# Nanobody design against a Marinobacter MarR regulator

The target is a MarR family winged helix-turn-helix transcriptional regulator from Marinobacter.

Target sequence: MSLSQNASGLIKLANFQAKLLKKQDQWLAGHGISFKEFTIMLHLRQSPTRNMRRVDLAEAVGLSASGITRLLNPMQKIGLVDKEESARDARVSLVRLTEAGEALLADAEHSFNERTEAFMGLLTEGQRAALNELSATRI

Starting nanobody, numbered sequentially along the chain: EVQLVESGGGLVQPGGSLRLSCVGSGRRFRYFPIGWYRQAPGQEPEFLARIRSTGKTKYADSVKGRFTISRDLAKSTVYLQMDYLKPEDTAVYYCNAAKGYGGGDAWGQGTQVTVSS

Folding the sequences together gives this model.
Amino acid sequence: MSLSQNASGLIKLANFQAKLLKKQDQWLAGHGISFKEFTIMLHLRQSPTRNMRRVDLAEAVGLSASGITRLLNPMQKIGLVDKEESARDARVSLVRLTEAGEALLADAEHSFNERTEAFMGLLTEGQRAALNELSATRI
Amino acid sequence: EVQLVESGGGLVQPGGSLRLSCVGSGRRFRYFPIGWYRQAPGQEPEFLARIRSTGKTKYADSVKGRFTISRDLAKSTVYLQMDYLKPEDTAVYYCNAAKGYGGGDAWGQGTQVTVSS
């Protein structure tokens, strides 16, 4: 029994996303961060308190508890994020951007926006519309 | 990783001037607050000045008006201009990139400044 067209289509979509992630990493490489680190930093800046519990951050970026720790530890070592303890509960682990992290994120965001516009310009209007519709679909 | 190299130290007469340089390497140098500290033998390290990525500066009271910190982004260098030097300014001078509590600061190797007639 061979693979159906729909199954093949989903595999091709997964391959497309993998290639896009490689490009996004390349767009950010000059700033010294990966796309995953960039999304972590975006969530931290967007938080109303400018910090997040580690578990909430993991949920936001789609990572496991061990996955978020593997990214945050090196980010803290190189000075982009800090861990802080809640004054009310020492068992709560909060994460925030450092001053260097904020400054790097601003530069990275500018570069990412420019590269995104160039990439999206290579797509047809129909392809952009389909991407927007698909990304808005709940699964 | 941020690496720092100090230079510009030496022997100078009281009342003289020196300019110290802190050359930073690594992709992230420009984003870190860069500070200058000094340590004389048998004494605790003393904060002198800091320049933030925004350009904002802070000075210790002991050197305000005599020392000026500045930054040249194109050369990846932070300077400490030291004027009206006194014998008590004799110390090893270190630059520092502040990385937050968990990251540990990056430090240079130090440059000796000796103020003596």
């Amino acid at each position: 029994m061979s693979l159906s067209q729909n199954a093949s289509g989903l595999i091709k979509l997964a391959n497309f996303q993998a290639k896009l992630l490689k490009k996004q990493d390349q767009w950010l490489a000059g700033h010294g961060i990966s796309f995953k680190e960039f999304t972590i930093m975006l969530h931290l800046r967007q938080s109303p308190t400018r910090n997040m519990r580690r578990v909430d951050l993991a949920e936001a970026v789609g990572l496991s508890a061990s996955g978020i720790t593997r990214l945050l530890n090196p980010m803290q070592k190189i000075g982009l994020v800090d861990k802080e303890e809640s004054a009310r509960d020492a068992r709560v682990s909060l994460v925030r951007l450092t001053e260097a992290g904020e400054a790097l994120l601003a530069d990275a965001e500018h570069s990412f926006n420019e590269r995104t516009e160039a990439f999206m310009g290579l797509l047809t209007e129909g392809q952009r519309a389909a991407l927007n519709e698909l990304s808005a679909t709940r699964i | 990783e941020v690496q720092l190299v100090e230079s510009g130290g030496g022997l100078v007469q009281p009342g003289g001037s020196l300019r110290l340089s802190c050359v930073g390497s690594g992709r992230r140098f420009r984003y870190f607050p860069i500070g200058w500290y000094r340590q004389a033998p048998g004494q605790e390290p003393e904060f002198l000045a800091r320049i933030r990525s925004t350009g904002k500066t802070k000075y210790a009271d002991s050197v305000k008006g005599r020392f000026t910190i500045s930054r040249d982004l194109a050369k990846s260098t932070v300077y400490l201009q030291m004027d009206y030097l006194k014998p008590e300014d004799t110390a090893v001078y270190y630059c520092n990139a502040a990385k937050g509590y968990g990251g540990g600061d990056a430090w240079g190797q130090g440059t000796q400044v000796t103020v003596s007639s």

Every structure and every effect on binding described here comes from computation, and none has been measured.

## The binder's CDR loops

Mutating the binder's phenylalanine 32 to asparagine, in CDR1, reduces predicted binding. A small polar side chain replaces an aromatic ring, but neither the starting design nor the mutant docks reliably, so contacts offer no explanation.

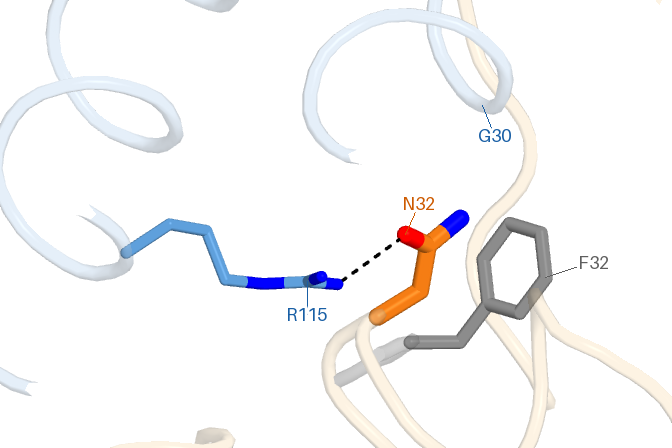
Phenylalanine 32 to asparagine near target Gly30 and Arg115, with the old binder overlaid on the new pose (old side chain gray, new orange, target residues blue). These views use one predicted model apiece and draw its polar contacts as dashes; a bond that most other predictions lack is treated as absent in the text.

A mutant combining arginine 27 to tyrosine, arginine 30 to aspartate, phenylalanine 32 to alanine and proline 33 to tyrosine ranks lower than the start. CDR1 becomes much less positive, but the pose remains uncertain and no single mutation can be blamed.

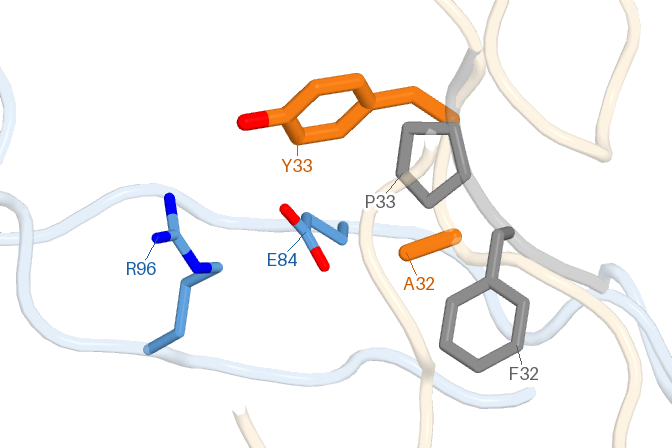
Phenylalanine 32 to alanine and proline 33 to tyrosine, overlaid near target Glu84 and Arg96.

Tyrosine 31 to methionine comes out behind in the prediction. The flexible replacement has neither ring nor hydroxyl, though without a dependable pose it is unclear whether either matters.

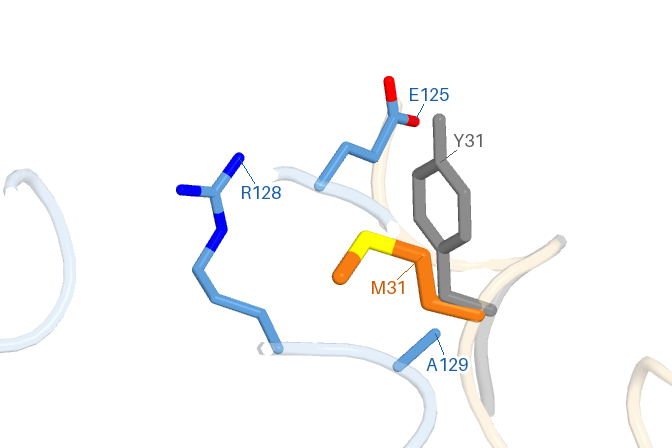
Tyrosine 31 to methionine, overlaid near target Glu125, Arg128 and Ala129.

With arginine 28 to glycine, serine 53 to asparagine, glycine 100 to glutamate and glycine 103 to serine, the modelled interface deteriorates. These mutations span all three CDRs, and the binder's placement stays unresolved.

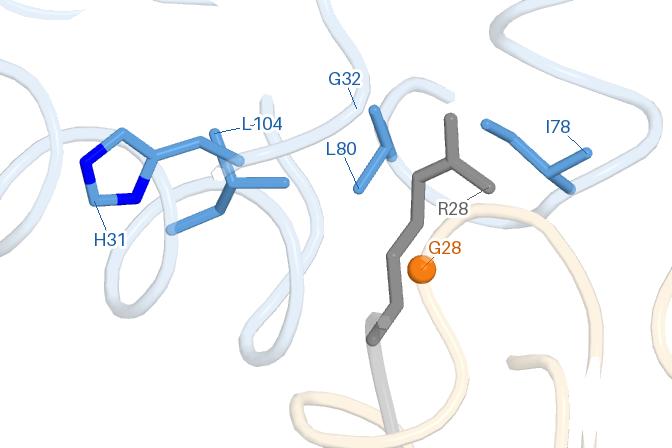
Arginine 28 to glycine beside target His31, Gly32, Ile78, Leu80 and Leu104.

Together, tyrosine 31 to leucine, phenylalanine 32 to leucine, lysine 99 to tryptophan and tyrosine 101 to arginine rank lower. Aromatic rings leave CDR1 while CDR3 is rearranged, again with no trustworthy contacts to interpret.

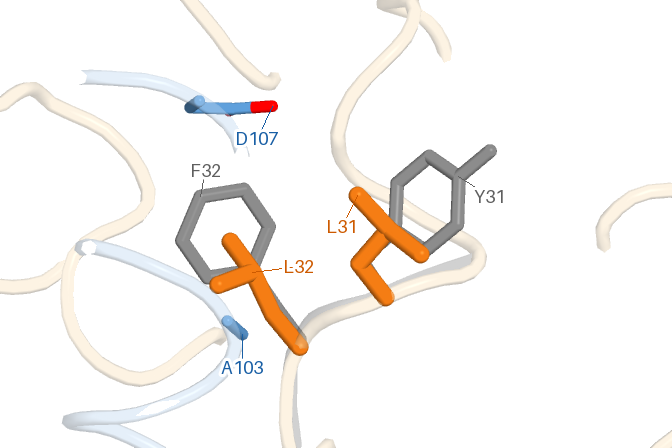
Tyrosine 31 and phenylalanine 32 to leucine, overlaid near target Ala103 and Asp107.

Glycine 102 to lysine leaves predicted binding essentially unchanged. The added positive charge in CDR3 does not settle the pose, and the start remains the current lead.

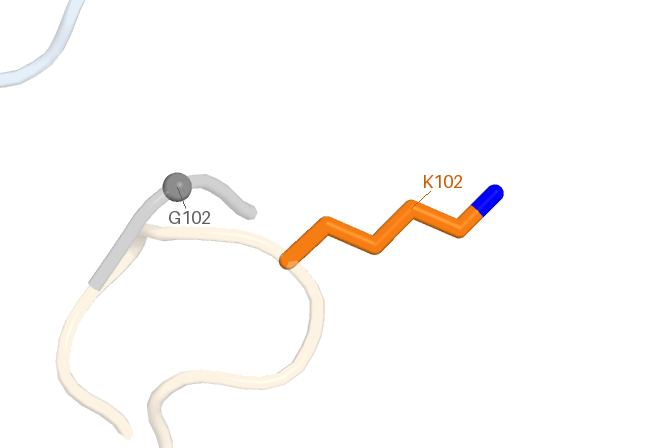
Glycine 102 to lysine, overlaid, with no target residue close enough to show.

For tyrosine 31 to glutamate, predicted binding is reduced. An acid serves no better than tyrosine here, just as methionine did not, and the docking is still ambiguous.

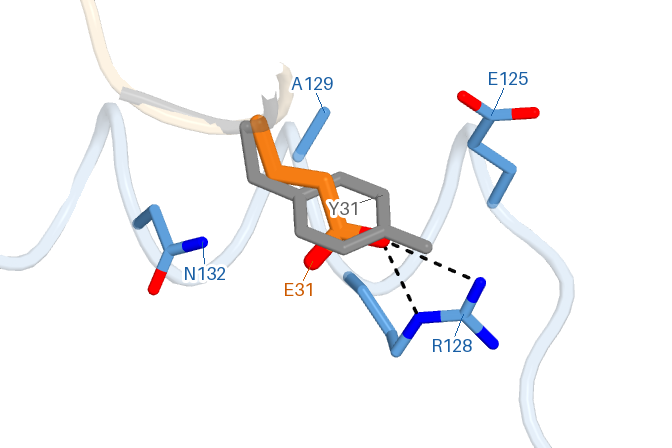
Tyrosine 31 to glutamate, overlaid near target Glu125, Arg128, Ala129 and Asn132.

## CDR3 and the target surface

Glycine 103 to glutamate ranks below the current lead. It adds negative charge and restricts the loop's backbone, but no reliable pose shows whether either is responsible.

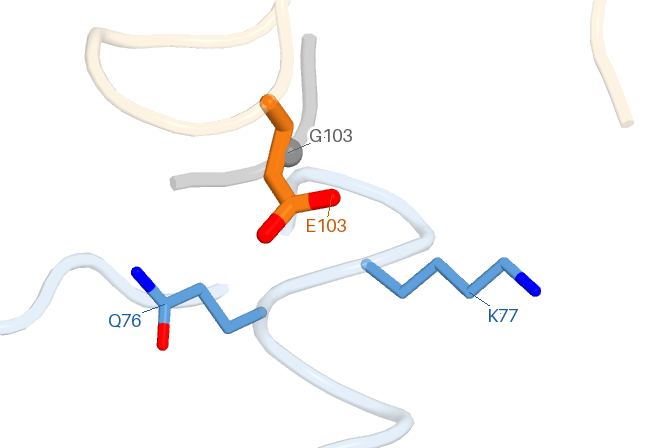
Glycine 103 to glutamate near target Gln76 and Lys77.

Tyrosine 101 to lysine comes out ahead in the prediction and becomes the current lead. The binder now adopts a defined pose, in which the backbone of Lys101 hydrogen bonds to Asp82 on a target strand. A positive side chain may suit this acidic neighbourhood, but a backbone bond does not itself explain a preference for lysine.

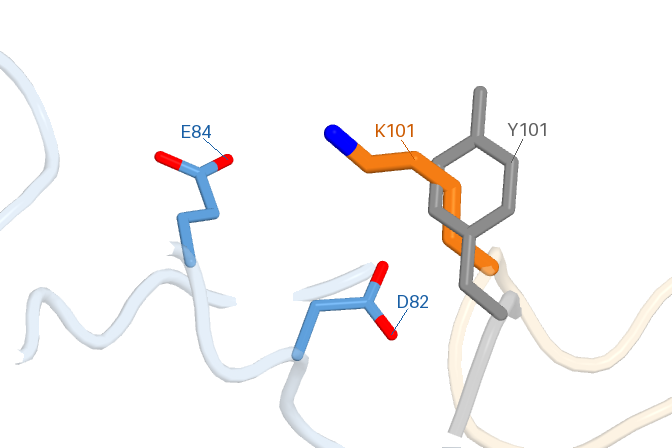
Tyrosine 101 to lysine beside target Asp82 and Glu84.

## CDR1 and the target helices

Arginine 27 to lysine ranks about level with the current lead and is not kept. Arg27 hydrogen bonds to the backbone of target Ala29, whereas the lysine only grazes target Ala29 and Gly30. Meanwhile, binder Arg28 gains packing against target Leu80. Either the lost bond is worth little or the new contact offsets it.

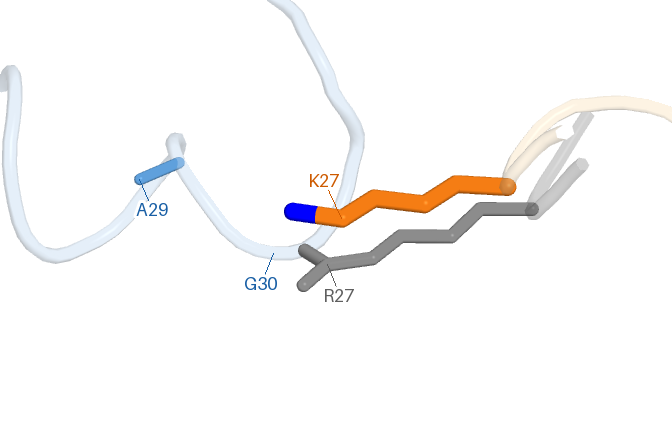
Arginine 27 to lysine beside target Ala29 and Gly30.

With phenylalanine 32 to proline, the modelled interface deteriorates sharply. The phenylalanine rests against target Gly79 and Ala100, small residues that let a ring approach closely. The mutant has no reliable pose, perhaps because proline both removes that cover and constrains the loop.

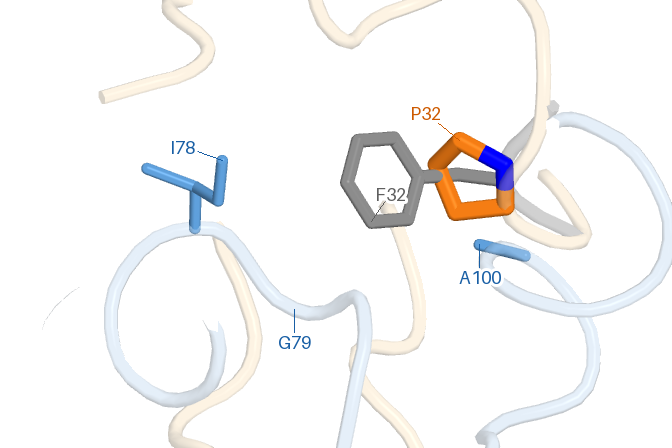
Phenylalanine 32 to proline, overlaid near target Ile78, Gly79 and Ala100.

A mutant carrying arginine 30 to threonine, tyrosine 31 to phenylalanine, proline 33 to glutamine and glycine 103 to tyrosine ranks far lower. In the current lead, Arg30 forms a salt bridge with target Asp107. Binder Tyr31 hydrogen bonds to the same aspartate while lying along target Ala100, Ala103, Leu104 and Asp107. Binder Pro33 sits against target Glu99, and binder Gly103 skims target Gln76, Lys77 and Asp82.

The mutant no longer docks convincingly. Removing both polar partners of Asp107 is a plausible cause, as is added bulk in CDR3, but the effects cannot be separated.

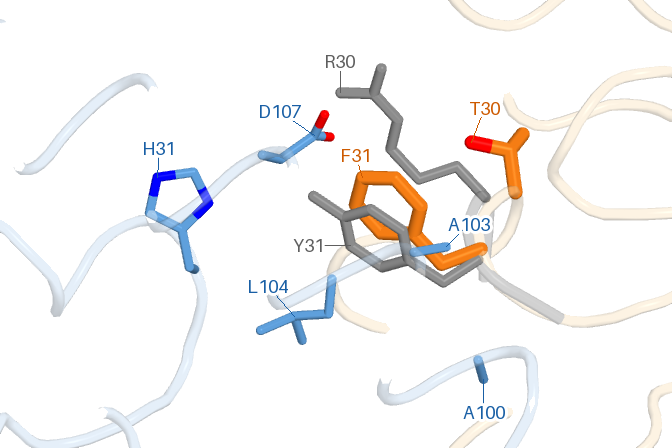
Tyrosine 31 to phenylalanine and arginine 30 to threonine, overlaid near target His31, Ala100, Ala103, Leu104 and Asp107.

Arginine 28 to phenylalanine greatly improves predicted binding, and this mutant takes over as the current lead. The arginine lies against target Ile78 and Leu104. The phenylalanine keeps those contacts and extends to target Gly32 and Leu80, while binder Arg27 also settles against that glycine. This nonpolar patch probably prefers an uncharged ring to a charged group that is costly to strip of water.

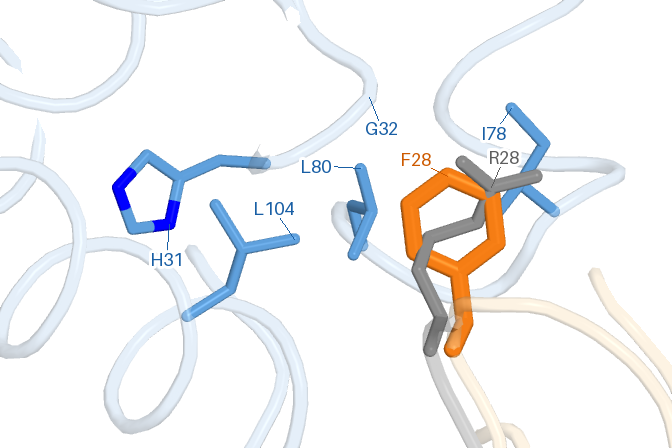
Arginine 28 to phenylalanine among target His31, Gly32, Ile78, Leu80 and Leu104.

Arginine 30 to tyrosine falls far behind in the prediction. In the current lead, Arg30 only brushes target Asp107, and the tyrosine makes no consistent target contact. So small a change in contacts does not account for the drop, though lost electrostatic attraction to the aspartate may contribute.

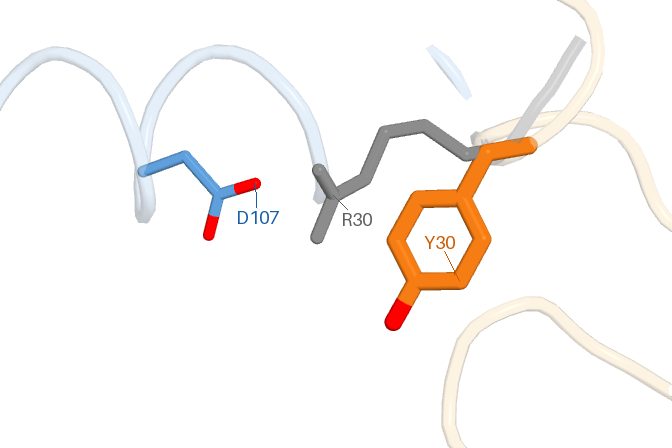
Arginine 30 to tyrosine near target Asp107.

Tyrosine 31 to histidine ranks lower. Histidine retains the hydrogen bond to target Asp107 and the packing against target Ala100, Ala103 and Leu104, but it no longer packs against the aspartate. Binder Arg30 regains its salt bridge there without making up the difference. The larger tyrosine seems to cover this helix face better.

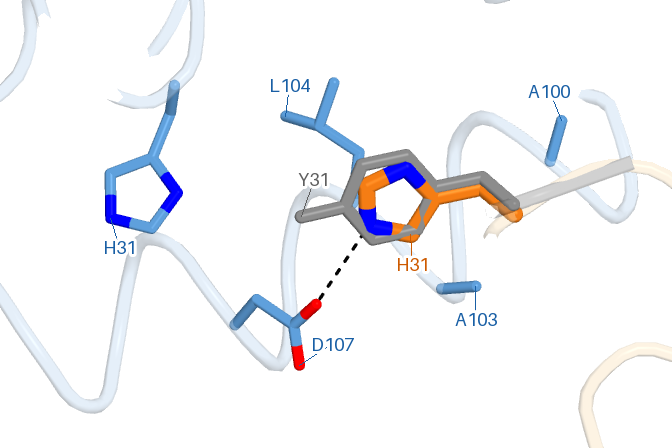
Tyrosine 31 to histidine beside target His31, Ala100, Ala103, Leu104 and Asp107.

Predicted binding is reduced by phenylalanine 32 to methionine. The ring's packing on target Gly79 and Ala100 gives way to glancing contact with target Ile78 and Ala100. Both side chains are hydrophobic, which suggests that the flat, rigid shape matters.

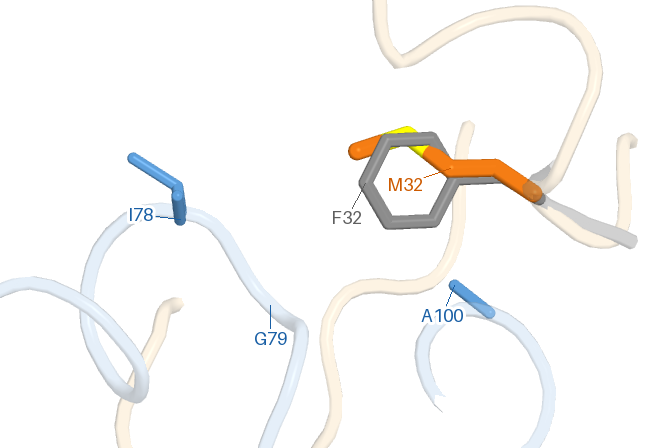
Phenylalanine 32 to methionine beside target Ile78, Gly79 and Ala100.

## CDR1 and CDR3 across the site

Combining arginine 27 to methionine, phenylalanine 28 to tyrosine, phenylalanine 32 to tyrosine and glycine 102 to threonine improves the modelled interface, and the new current lead carries all four. Met27 keeps the arginine's contact with target Gly32 and adds target His31. Binder Tyr28 gives up target Leu80, still packs against target Gly32, Ile78 and Leu104, and hydrogen bonds to the backbone of that glycine. Binder Tyr32 loses its packing on target Gly79, stays on target Ala100 and hydrogen bonds to the backbone of target Ile78.

In CDR3, Thr102 preserves the glycine's backbone bond to target Asp82. It also packs against target Gln76 and adds hydrogen bonds to Gln76, Asp82 and the backbone of target Lys83. The new hydroxyl groups appear to find polar partners while most of the packing survives, but no mutation can be credited individually.

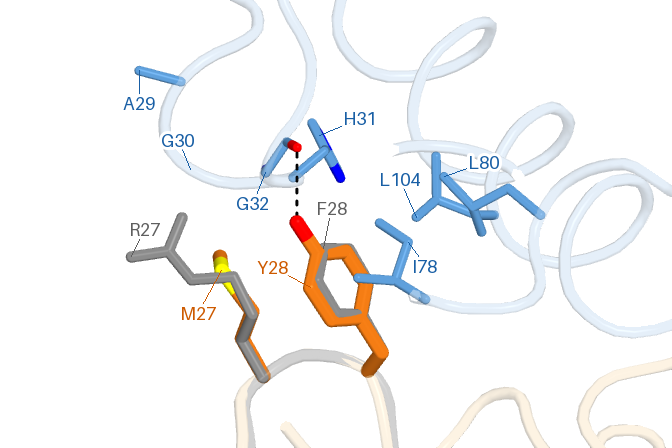
Phenylalanine 28 to tyrosine and arginine 27 to methionine beside target Ala29, Gly30, His31, Gly32, Ile78, Leu80 and Leu104.

A mutant with tyrosine 28 to tryptophan, tyrosine 31 to phenylalanine, serine 53 to arginine and threonine 102 to glycine ranks far below the current lead. It removes the hydroxyls from binder residues that hydrogen bond to target Gly32, Asp107, Gln76, Asp82 and Lys83. It also puts a long arginine where Ser53 just reaches target Ala103. No dependable pose remains, and lost bonds, crowding or both could be responsible.

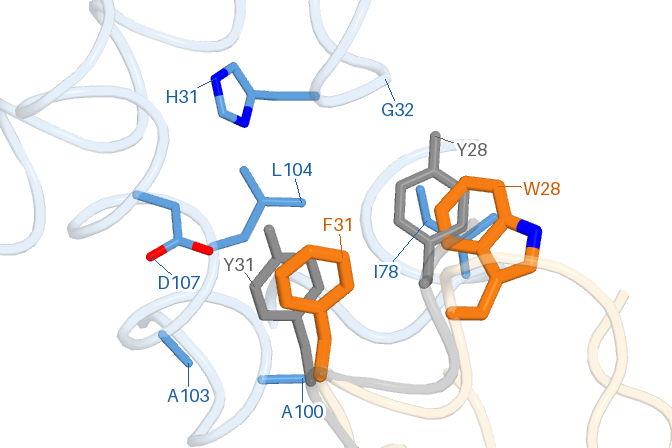
Tyrosine 31 to phenylalanine and tyrosine 28 to tryptophan, overlaid near target His31, Gly32, Ile78, Ala100, Ala103, Leu104 and Asp107.

## The assembled interface

The best design overall carries Met27, Tyr28, Tyr32, Lys101 and Thr102. It ranks far above the start and has a confidently predicted interface.

Final sequence: EVQLVESGGGLVQPGGSLRLSCVGSGMYFRYYPIGWYRQAPGQEPEFLARIRSTGKTKYADSVKGRFTISRDLAKSTVYLQMDYLKPEDTAVYYCNAAKGKTGGDAWGQGTQVTVSS

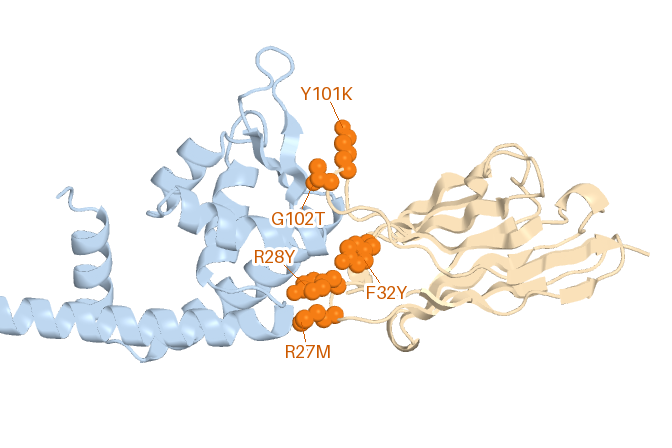
The final complex, with the target pale blue, the binder pale orange and side chains that differ from the start as orange spheres.

In CDR1, the predictions favor aromatic side chains at binder position 28, against target Gly32, Ile78 and Leu104, and at position 32, over target Ala100. Tyrosine at both can also bond to the target's backbone. They favor tyrosine at binder position 31, covering the helix from Ala100 to Asp107 and bonding to that aspartate. Arginine is preferred to tyrosine at position 30, while position 27 appears more tolerant.

In CDR3, they favor lysine over tyrosine at position 101, with the loop's backbone bonded to target Asp82. A small hydroxyl side chain fits position 102, though threonine was only tested in combination. Supporting contacts, never probed singly, come from binder Pro33 against target Glu99, binder Arg52 in a salt bridge with that glutamate, and binder Lys99 against target Ile78 and the backbone of Lys77.

The predictions argue against returning arginine to the nonpolar patch at binder position 28, giving up the ring at position 32, or replacing Tyr31 with a smaller or nonaromatic side chain.